# Stepwise mutation of a minibinder against an Xcc1710-like protein

The target was an Xcc1710-like domain-containing protein from Pseudomonadota, possibly a single domain of the full protein. Its modeled site spanned helices, strands and loops, mixing hydrophobic and charged side chains.

Target sequence: MKLHQDNNDNANVVTGYGDDHIMVNKLRHDGNLILTADSIHAPWAPLVRGDLVALSAEDLAAVAALRPEIIIVGTGRRQRFPAPVLLRPLIEARIGFEFMDLAAACRTYNILVAEGRAVALALLFESAP

Starting 68-residue minibinder: MEEEIVRKLARKLGMSEEDAREYIENQLDLYRVVEKKAKREGEDVGPYFPSPEETFEQILEEEEEEEQ

Predicted starting complex, target first:
Amino acid sequence: MKLHQDNNDNANVVTGYGDDHIMVNKLRHDGNLILTADSIHAPWAPLVRGDLVALSAEDLAAVAALRPEIIIVGTGRRQRFPAPVLLRPLIEARIGFEFMDLAAACRTYNILVAEGRAVALALLFESAP
Amino acid sequence: MEEEIVRKLARKLGMSEEDAREYIENQLDLYRVVEKKAKREGEDVGPYFPSPEETFEQILEEEEEEEQ
């Protein structure tokens, strides 16, 4: 019997993850991506890692273009925060945001999807796939 | 929420105090939604999602000397 049996087949939910991948509805997806309840966007920011060194405003703008009420960025094994200049477009667009380690980001995403919130999960992994 | 935290976050994040306050309010709303659901799923999940206070302190504590 599957876990998450109520409404999981219709919505994208995180069912697992590692240093270079995420499992969405038990299917493996390698590398950085954007996940919403009804879409998966890859590739996204393919050269960026959880240390955020190469993260650009265009990378975040791609997430904002999905018009979420909140963006959750997973930064790998540890929580990391970007240069503040990168956040200005999100603030100007009135989009909420938070940066969390991978485990927290995935859990928070699943909770917000289950509550019917318009959340986008943007994952930056520690390692290239 | 203390006004000092708003000022510190505004400086750390490079934004106005007004924008920092909006960020904090969004985080509190997010946390309330997440907290409500986590209580229903049980206590064994541990502290896998940060409280607003933990997140704010991590931002401020991790790189207090980043101001140039």
């Amino acid at each position: 019997m599957k876990l998450h049996q109520d409404n999981n087949d219709n919505a994208n939910v995180v069912t697992g993850y590692g240093d270079d991948h995420i499992m969405v509805n038990k299917l493996r997806h390698d590398g950085n991506l954007i996940l919403t309840a009804d879409s998966i966007h890859a590739p996204w920011a393919p050269l960026v890692r959880g240390d955020l060194v190469a993260l650009s405003a265009e990378d975040l703008a791609a997430v904002a273009a999905l018009r979420p009420e909140i963006i959750i960025v997973g930064t790998g094994r540890r929580q990391r925060f970007p240069a503040p200049v990168l956040l200005r477009p999100l603030i100007e667009a009135r989009i909420g945001f938070e940066f969390m380690d991978l485990a927290a980001a995935c859990r928070t995403y699943n909770i917000l999807v289950a509550e019917g919130r318009a959340v986008a999960l943007a994952l930056l992994f520690e390692s290239a796939p | 929420m203390e006004e000092e935290i708003v000022r510190k976050l505004a400086r750390k994040l490079g934004m106005s105090e007004e924008d920092a306050r909006e960020y904090i309010e969004n985080q509190l709303d997010l946390y309330r939604v997440v907290e409500k659901k986590a209580k229903r799923e049980g206590e064994d999940v541990g502290p896998y999602f940060p409280s607003p206070e933990e997140t704010f302190e991590q931002i401020l504590e991790e790189e207090e000397e980043e101001e140039q």

All structures and effects on binding were computed, and none was tested experimentally. Each step mutated the parent, the best design up to that point. Residues named below with numbers of 70 or higher belong to the target, and the rest to the binder.

## Step 1: V34M and Y48M

Binder Val34, in helix 2, and loop residue Tyr48 became methionines. Their contacts were unknown because the starting design had no reliable placement on the target. The predicted binding call was a loss. Placement remained uncertain, offering no explanation.

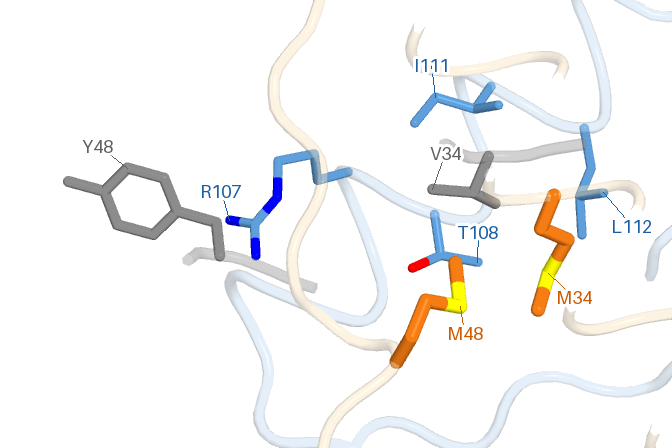
V34M and Y48M near target Arg107, Thr108, Ile111 and Leu112, with old side chains gray, new ones orange and target residues blue. Only one of the repeated predictions is pictured each time, with dashes for its possible hydrogen bonds; the text follows the consensus of the predictions, so the two can differ.

## Step 2: N26T and F49M

Asn26 in helix 2 became threonine and loop residue Phe49 became methionine; neither had assignable contacts. The mutant was predicted to bind about as strongly as the parent. Its position was also unresolved, and the parent was kept.

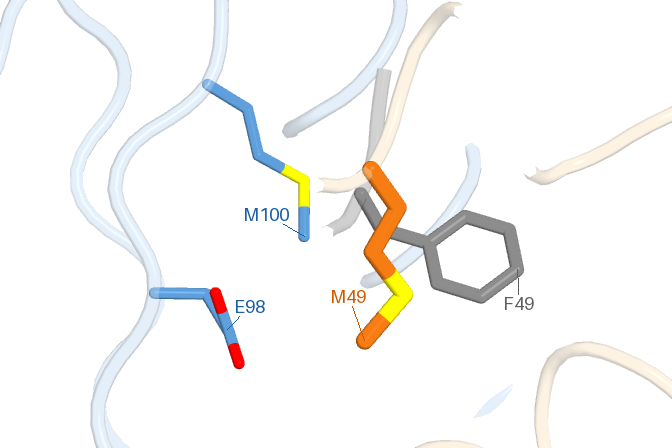
F49M near target Glu98 and Met100, with the old binder laid onto the new pose.

## Step 3: K12R and Y48F

Lys12 in helix 1 became arginine and Tyr48 became phenylalanine, again with no known partners. Binding was expected to be comparable. These conservative mutations left the placement unsettled and were not retained.

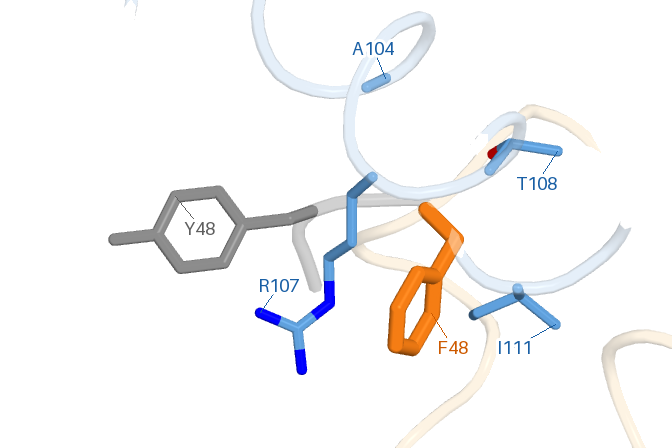
Y48F near target Ala104, Arg107, Thr108 and Ile111.

## Step 4: L13W

Leu13 in helix 1, also without defined contacts, became tryptophan. Predicted binding was left essentially unchanged. Trp13 lay against target Pro84, Leu87 and Phe97, but these hydrophobic contacts brought no evident benefit, and leucine stayed.

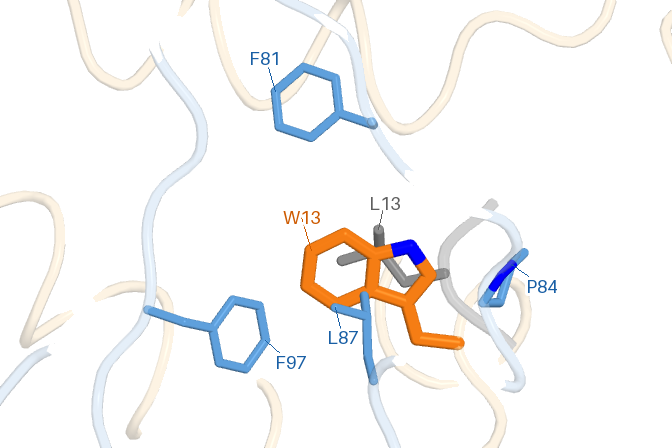
L13W near target Phe81, Pro84, Leu87 and Phe97.

## Step 5: M1G and E22W

N-terminal Met1 became glycine and Glu22 in helix 2 became tryptophan; neither had established partners. The predicted call was a gain, and this design became the parent. Gly1 made no lasting contact, whereas Trp22 rested on target Ile91, Arg94 and Ile95. An indole can cover both isoleucines and the aliphatic stem of arginine, making E22W the likelier contributor, although it was not tested alone.

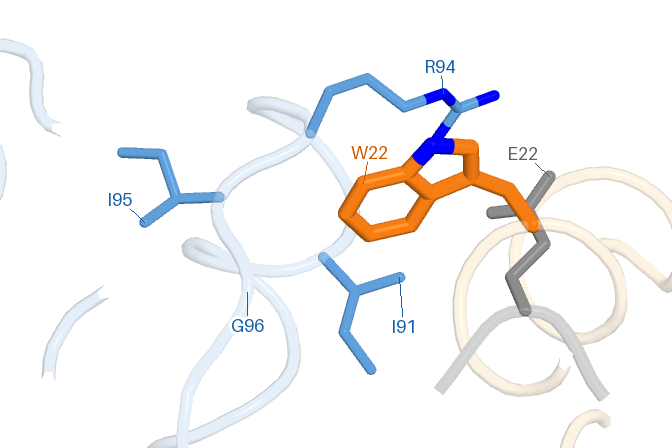
E22W near target Ile91, Arg94, Ile95 and Gly96.

## Step 6: P47L

Loop residue Pro47, which grazed target Arg107, became leucine. The mutant was predicted to bind more strongly and was carried forward. Leu47 had no consistent partner, so contacts did not explain the gain. Removing proline may have relaxed the loop backbone.

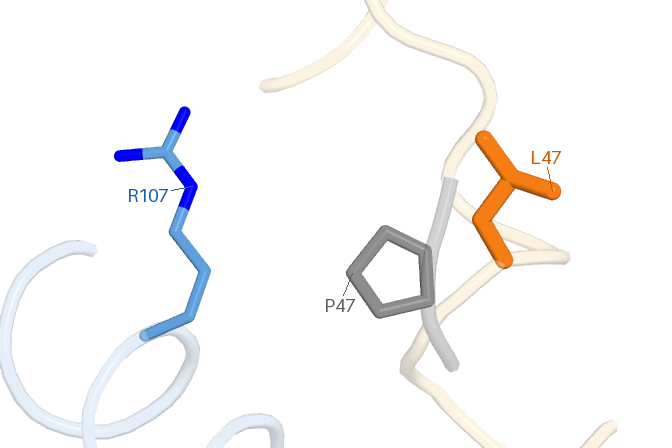
P47L near target Arg107.

## Step 7: M15I

Loop residue Met15, lying against target Arg88 and Ile91, became isoleucine. Binding was expected to be comparable, and the parent stood. Ile15 met the same residues, suggesting that either hydrophobic side chain could serve.

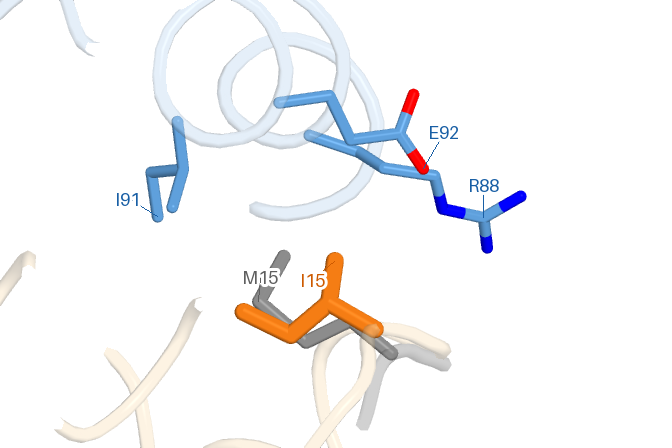
M15I near target Arg88, Ile91 and Glu92.

## Step 8: Y23M and I59R

Tyr23 in helix 2, which contacted target Ile91 and Phe97, became methionine. Ile59 in helix 3, which contacted Phe81 and Leu87, became arginine. Predicted binding was weakened.

Met23 kept only Phe97 and Arg59 only Phe81. Among other shifts, binder Gln27 lost its hydrogen bond to the Phe97 backbone. Removing an aromatic ring and introducing a charge could each have impaired coverage of this hydrophobic patch.

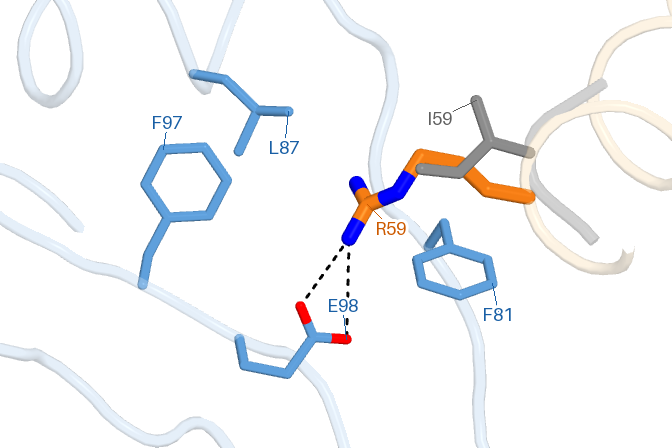
I59R near target Phe81, Leu87, Phe97 and Glu98, with the old binder laid onto the new pose.

## Step 9: E43Q and Y48W

Loop residue Glu43, marginally touching target Arg107, became glutamine. Tyr48, now seated on Ala104, Arg107 and Ile111, became tryptophan. The predicted call was no change, and neither mutation was kept. Gln43 hydrogen-bonded to Arg107 and Trp48 retained the tyrosine's partners, while binder Phe49 lost Glu98. The larger ring apparently fitted without adding much.

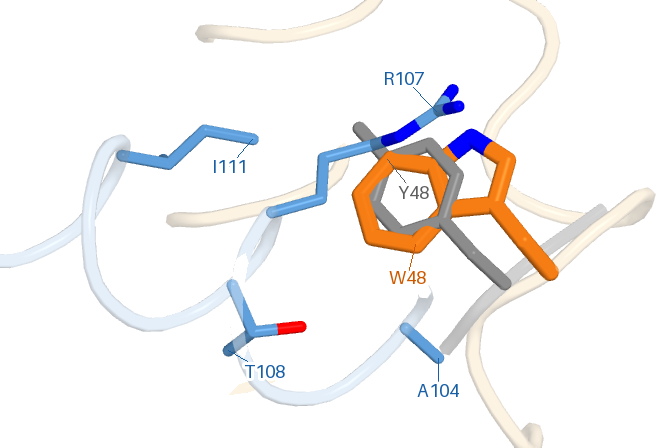
Y48W near target Ala104, Arg107, Thr108 and Ile111.

## Step 10: Q58A

Gln58 in helix 3, which hydrogen-bonded to target Gln79 and leaned on Phe81, became alanine. The mutant was predicted to bind less strongly. Ala58 only brushed Phe81 and lost the hydrogen bond, suggesting that glutamine's reach and amide group mattered.

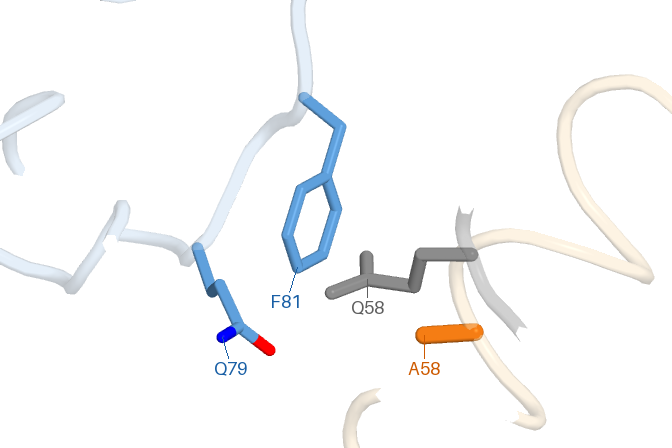
Q58A near target Gln79 and Phe81.

## Step 11: D19Q and E62D

Asp19 in helix 2, salt-bridged to target Arg94 but close to the like-charged Glu92, became glutamine. Glu62 in helix 3, which contacted Pro84, became aspartate. Binding was expected to be poorer. Gln19 merely grazed Ile91 and Glu92, and the shorter Asp62 had no steady partner. Losing the bridge and the Pro84 contact probably outweighed any relief of repulsion.

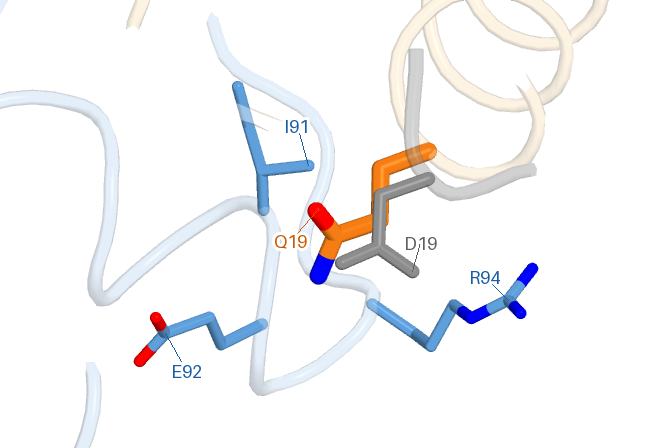
D19Q near target Ile91, Glu92 and Arg94.

## Step 12: E41R and I59Q

Glu41 in helix 2, without a steady partner, became arginine, and Ile59, on target Phe81 and Leu87, became glutamine. Modeled binding was weakened. Arg41 skimmed Ile111, Gln59 disengaged, and binder Gln27 and Phe49 also lost contacts. Together with step 8, this suggested a hydrophobic preference at position 59, although both steps included a second mutation.

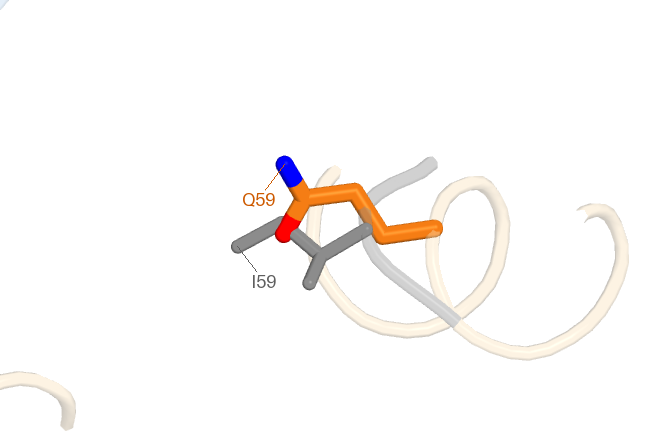
I59Q, with the old binder laid onto the new pose and no target residue close enough to draw.

## Step 13: D19N and Q27G

Asp19, the partner of target Arg94, became asparagine. Gln27 in helix 2, hydrogen-bonded to Glu98 and the Phe97 backbone, became glycine. The predicted call was a large loss, and the binder could no longer be placed reliably. The pair removed two likely polar anchors, and glycine may also have destabilized the helix.

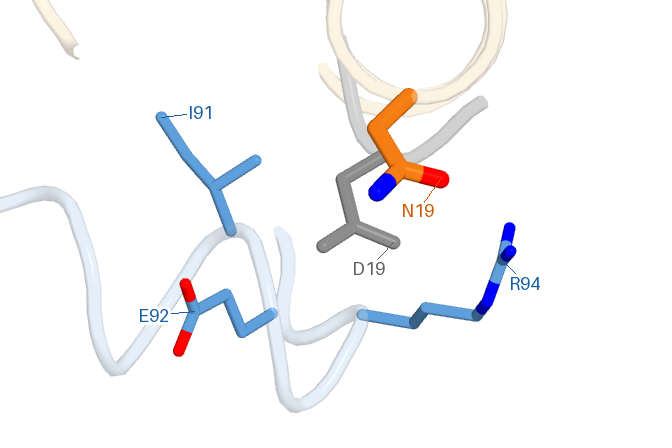
D19N near target Ile91, Glu92 and Arg94.

## Step 14: K37R and P50Q

Lys37 in helix 2, against target Ile111, became arginine, and loop residue Pro50, against Met100, became glutamine. The mutant was predicted to bind more strongly and became the parent.

Arg37 kept Ile111 and added a salt bridge to Glu115, while Gln50 only grazed Gln79. Binder Asp19 also no longer sat close to Glu92. Arginine's longer reach plausibly helped, but the mutations were not separated.

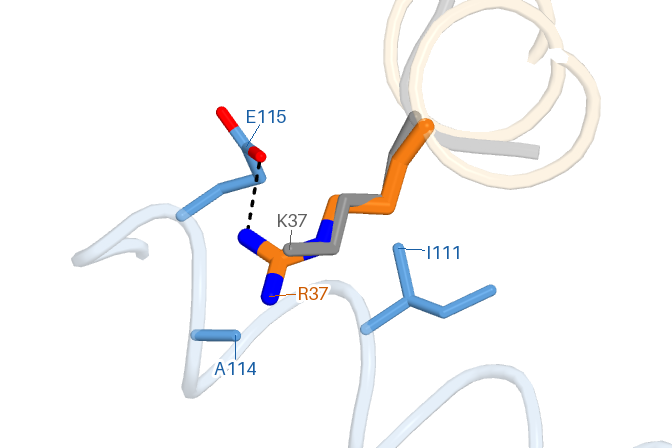
K37R near target Ile111, Ala114 and Glu115.

## Step 15: G14L and E18D

Loop residue Gly14 became leucine and Glu18 in helix 2 became aspartate. They had lightly touched target Arg88 and Arg94, respectively. Binding was expected to be poorer. Leu14 pressed against Arg88 and Asp18 still grazed Arg94, but binder Ile59 lost Leu87. Replacing a flexible glycine may have strained the loop and shifted the binder.

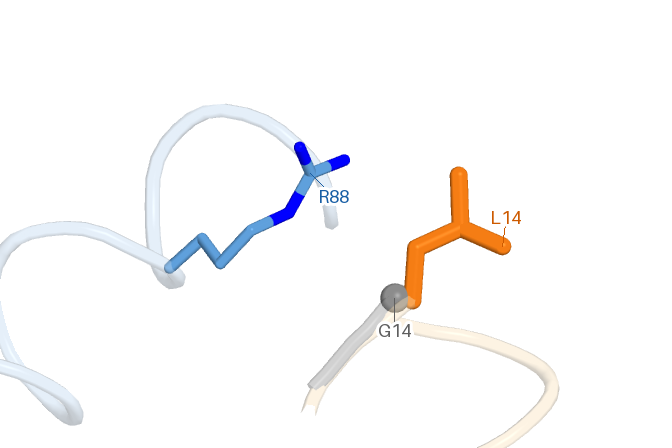
G14L near target Arg88.

## Step 16: I24V and F49M

Ile24 in helix 2, without consistent target contact, became valine. Phe49, on target Glu98, Met100 and Thr108, became methionine. Predicted binding was improved, and both mutations were retained.

Val24 stayed off the interface, and Met49 kept Glu98 and Met100. Binder Leu47 and Tyr48 gained backbone hydrogen bonds to Arg107 and Thr108, respectively, although Glu41 and Glu43 lost salt bridges to Arg107 and Asp19 again neared Glu92. Flexible methionine may have let the loop reseat. Any such benefit probably depended on context, since F49M with N26T was neutral in step 2.

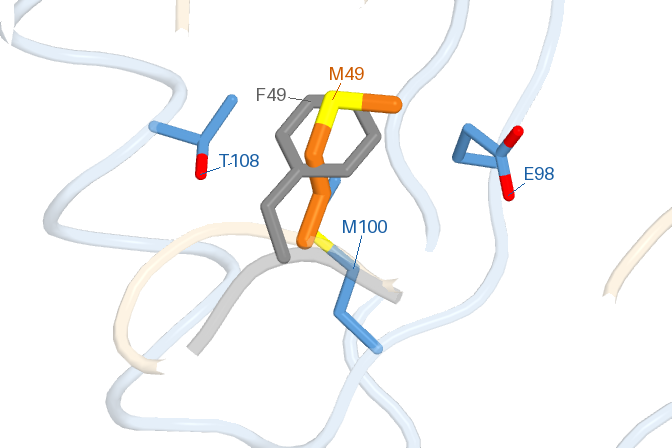
F49M near target Glu98, Met100 and Thr108.

## Step 17: M15I and E41L

Met15, still on target Arg88 and Ile91, became isoleucine, and the unengaged Glu41 became leucine. The predicted call was a gain, giving a new parent. Ile15 additionally contacted Glu92, Leu41 brushed Ile111, and binder Gln27 lost its bond to Glu98. Because M15I alone was neutral in step 7, the gain may have reflected E41L or the changed background; the contacts did not settle it.

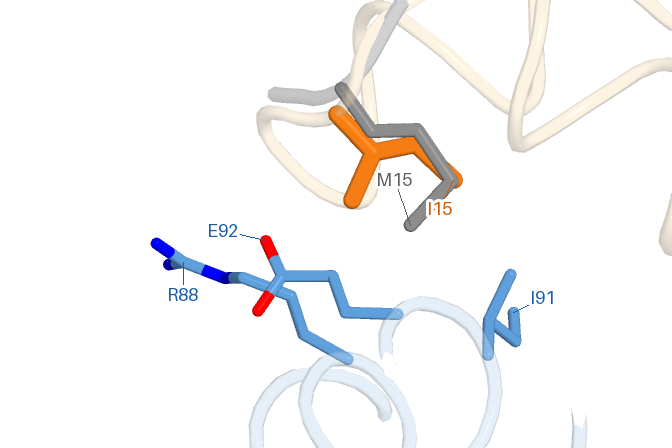
M15I near target Arg88, Ile91 and Glu92.

## Step 18: W22T and Y48M

Trp22, covering target Ile91, Arg94 and Ile95, became threonine. Tyr48, on Arg107 and Ile111 with a backbone hydrogen bond to Thr108, became methionine. The mutant was predicted to bind far less strongly.

Thr22 reached only Arg94, and Met48 kept its neighbors but lost the hydrogen bond. Uncovering the isoleucines was a plausible cause, though Y48M, also part of the loss in step 1, may have contributed.

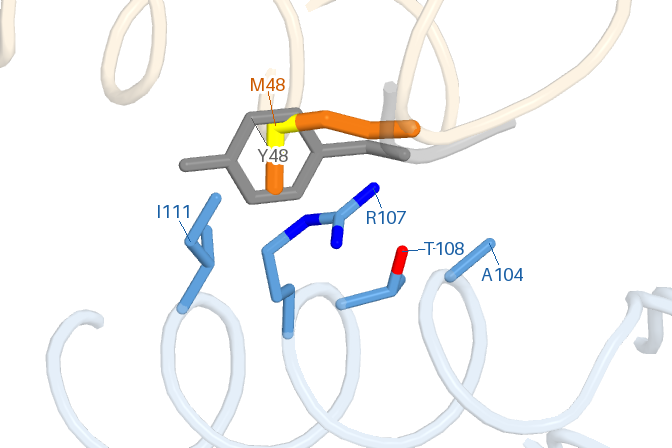
Y48M near target Ala104, Arg107, Thr108 and Ile111.

## Final design and predicted preferences

The best design came from step 17 and was predicted to bind far better than the start. It carried M1G, M15I, E22W, I24V, K37R, E41L, P47L, F49M and P50Q.

Final sequence: GEEEIVRKLARKLGISEEDARWYVENQLDLYRVVEKRAKRLGEDVGLYMQSPEETFEQILEEEEEEEQ

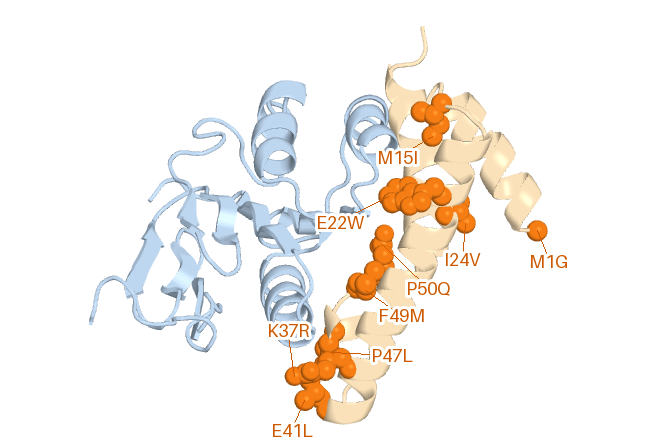
The final complex, with the target pale blue, the binder pale orange and side chains differing from the start as orange spheres.

The predictions favored broad hydrophobic coverage. Aromatic binder residues Trp22 and Tyr23 together covered target Ile91, Ile95 and Phe97, while aliphatic Ile59 met Phe81, Pro84 and Leu87. The binder loop was best served by an aromatic residue at 48 against Arg107 and Ile111, flanked by leucine at 47 and, in the later designs, methionine at 49.

The favored polar contacts paired an acid at binder position 19 with Arg94, arginine at 37 with Glu115, and glutamines at 27 and 58 with the Phe97 backbone and Gln79, respectively.

The predictions disfavored alanine at 58. On the less direct evidence of paired mutations, they also argued against polar or charged residues at 59, a small residue at 22, a neutral amide at 19, glycine at 27, bulk at 14, and methionine at 23 or 48.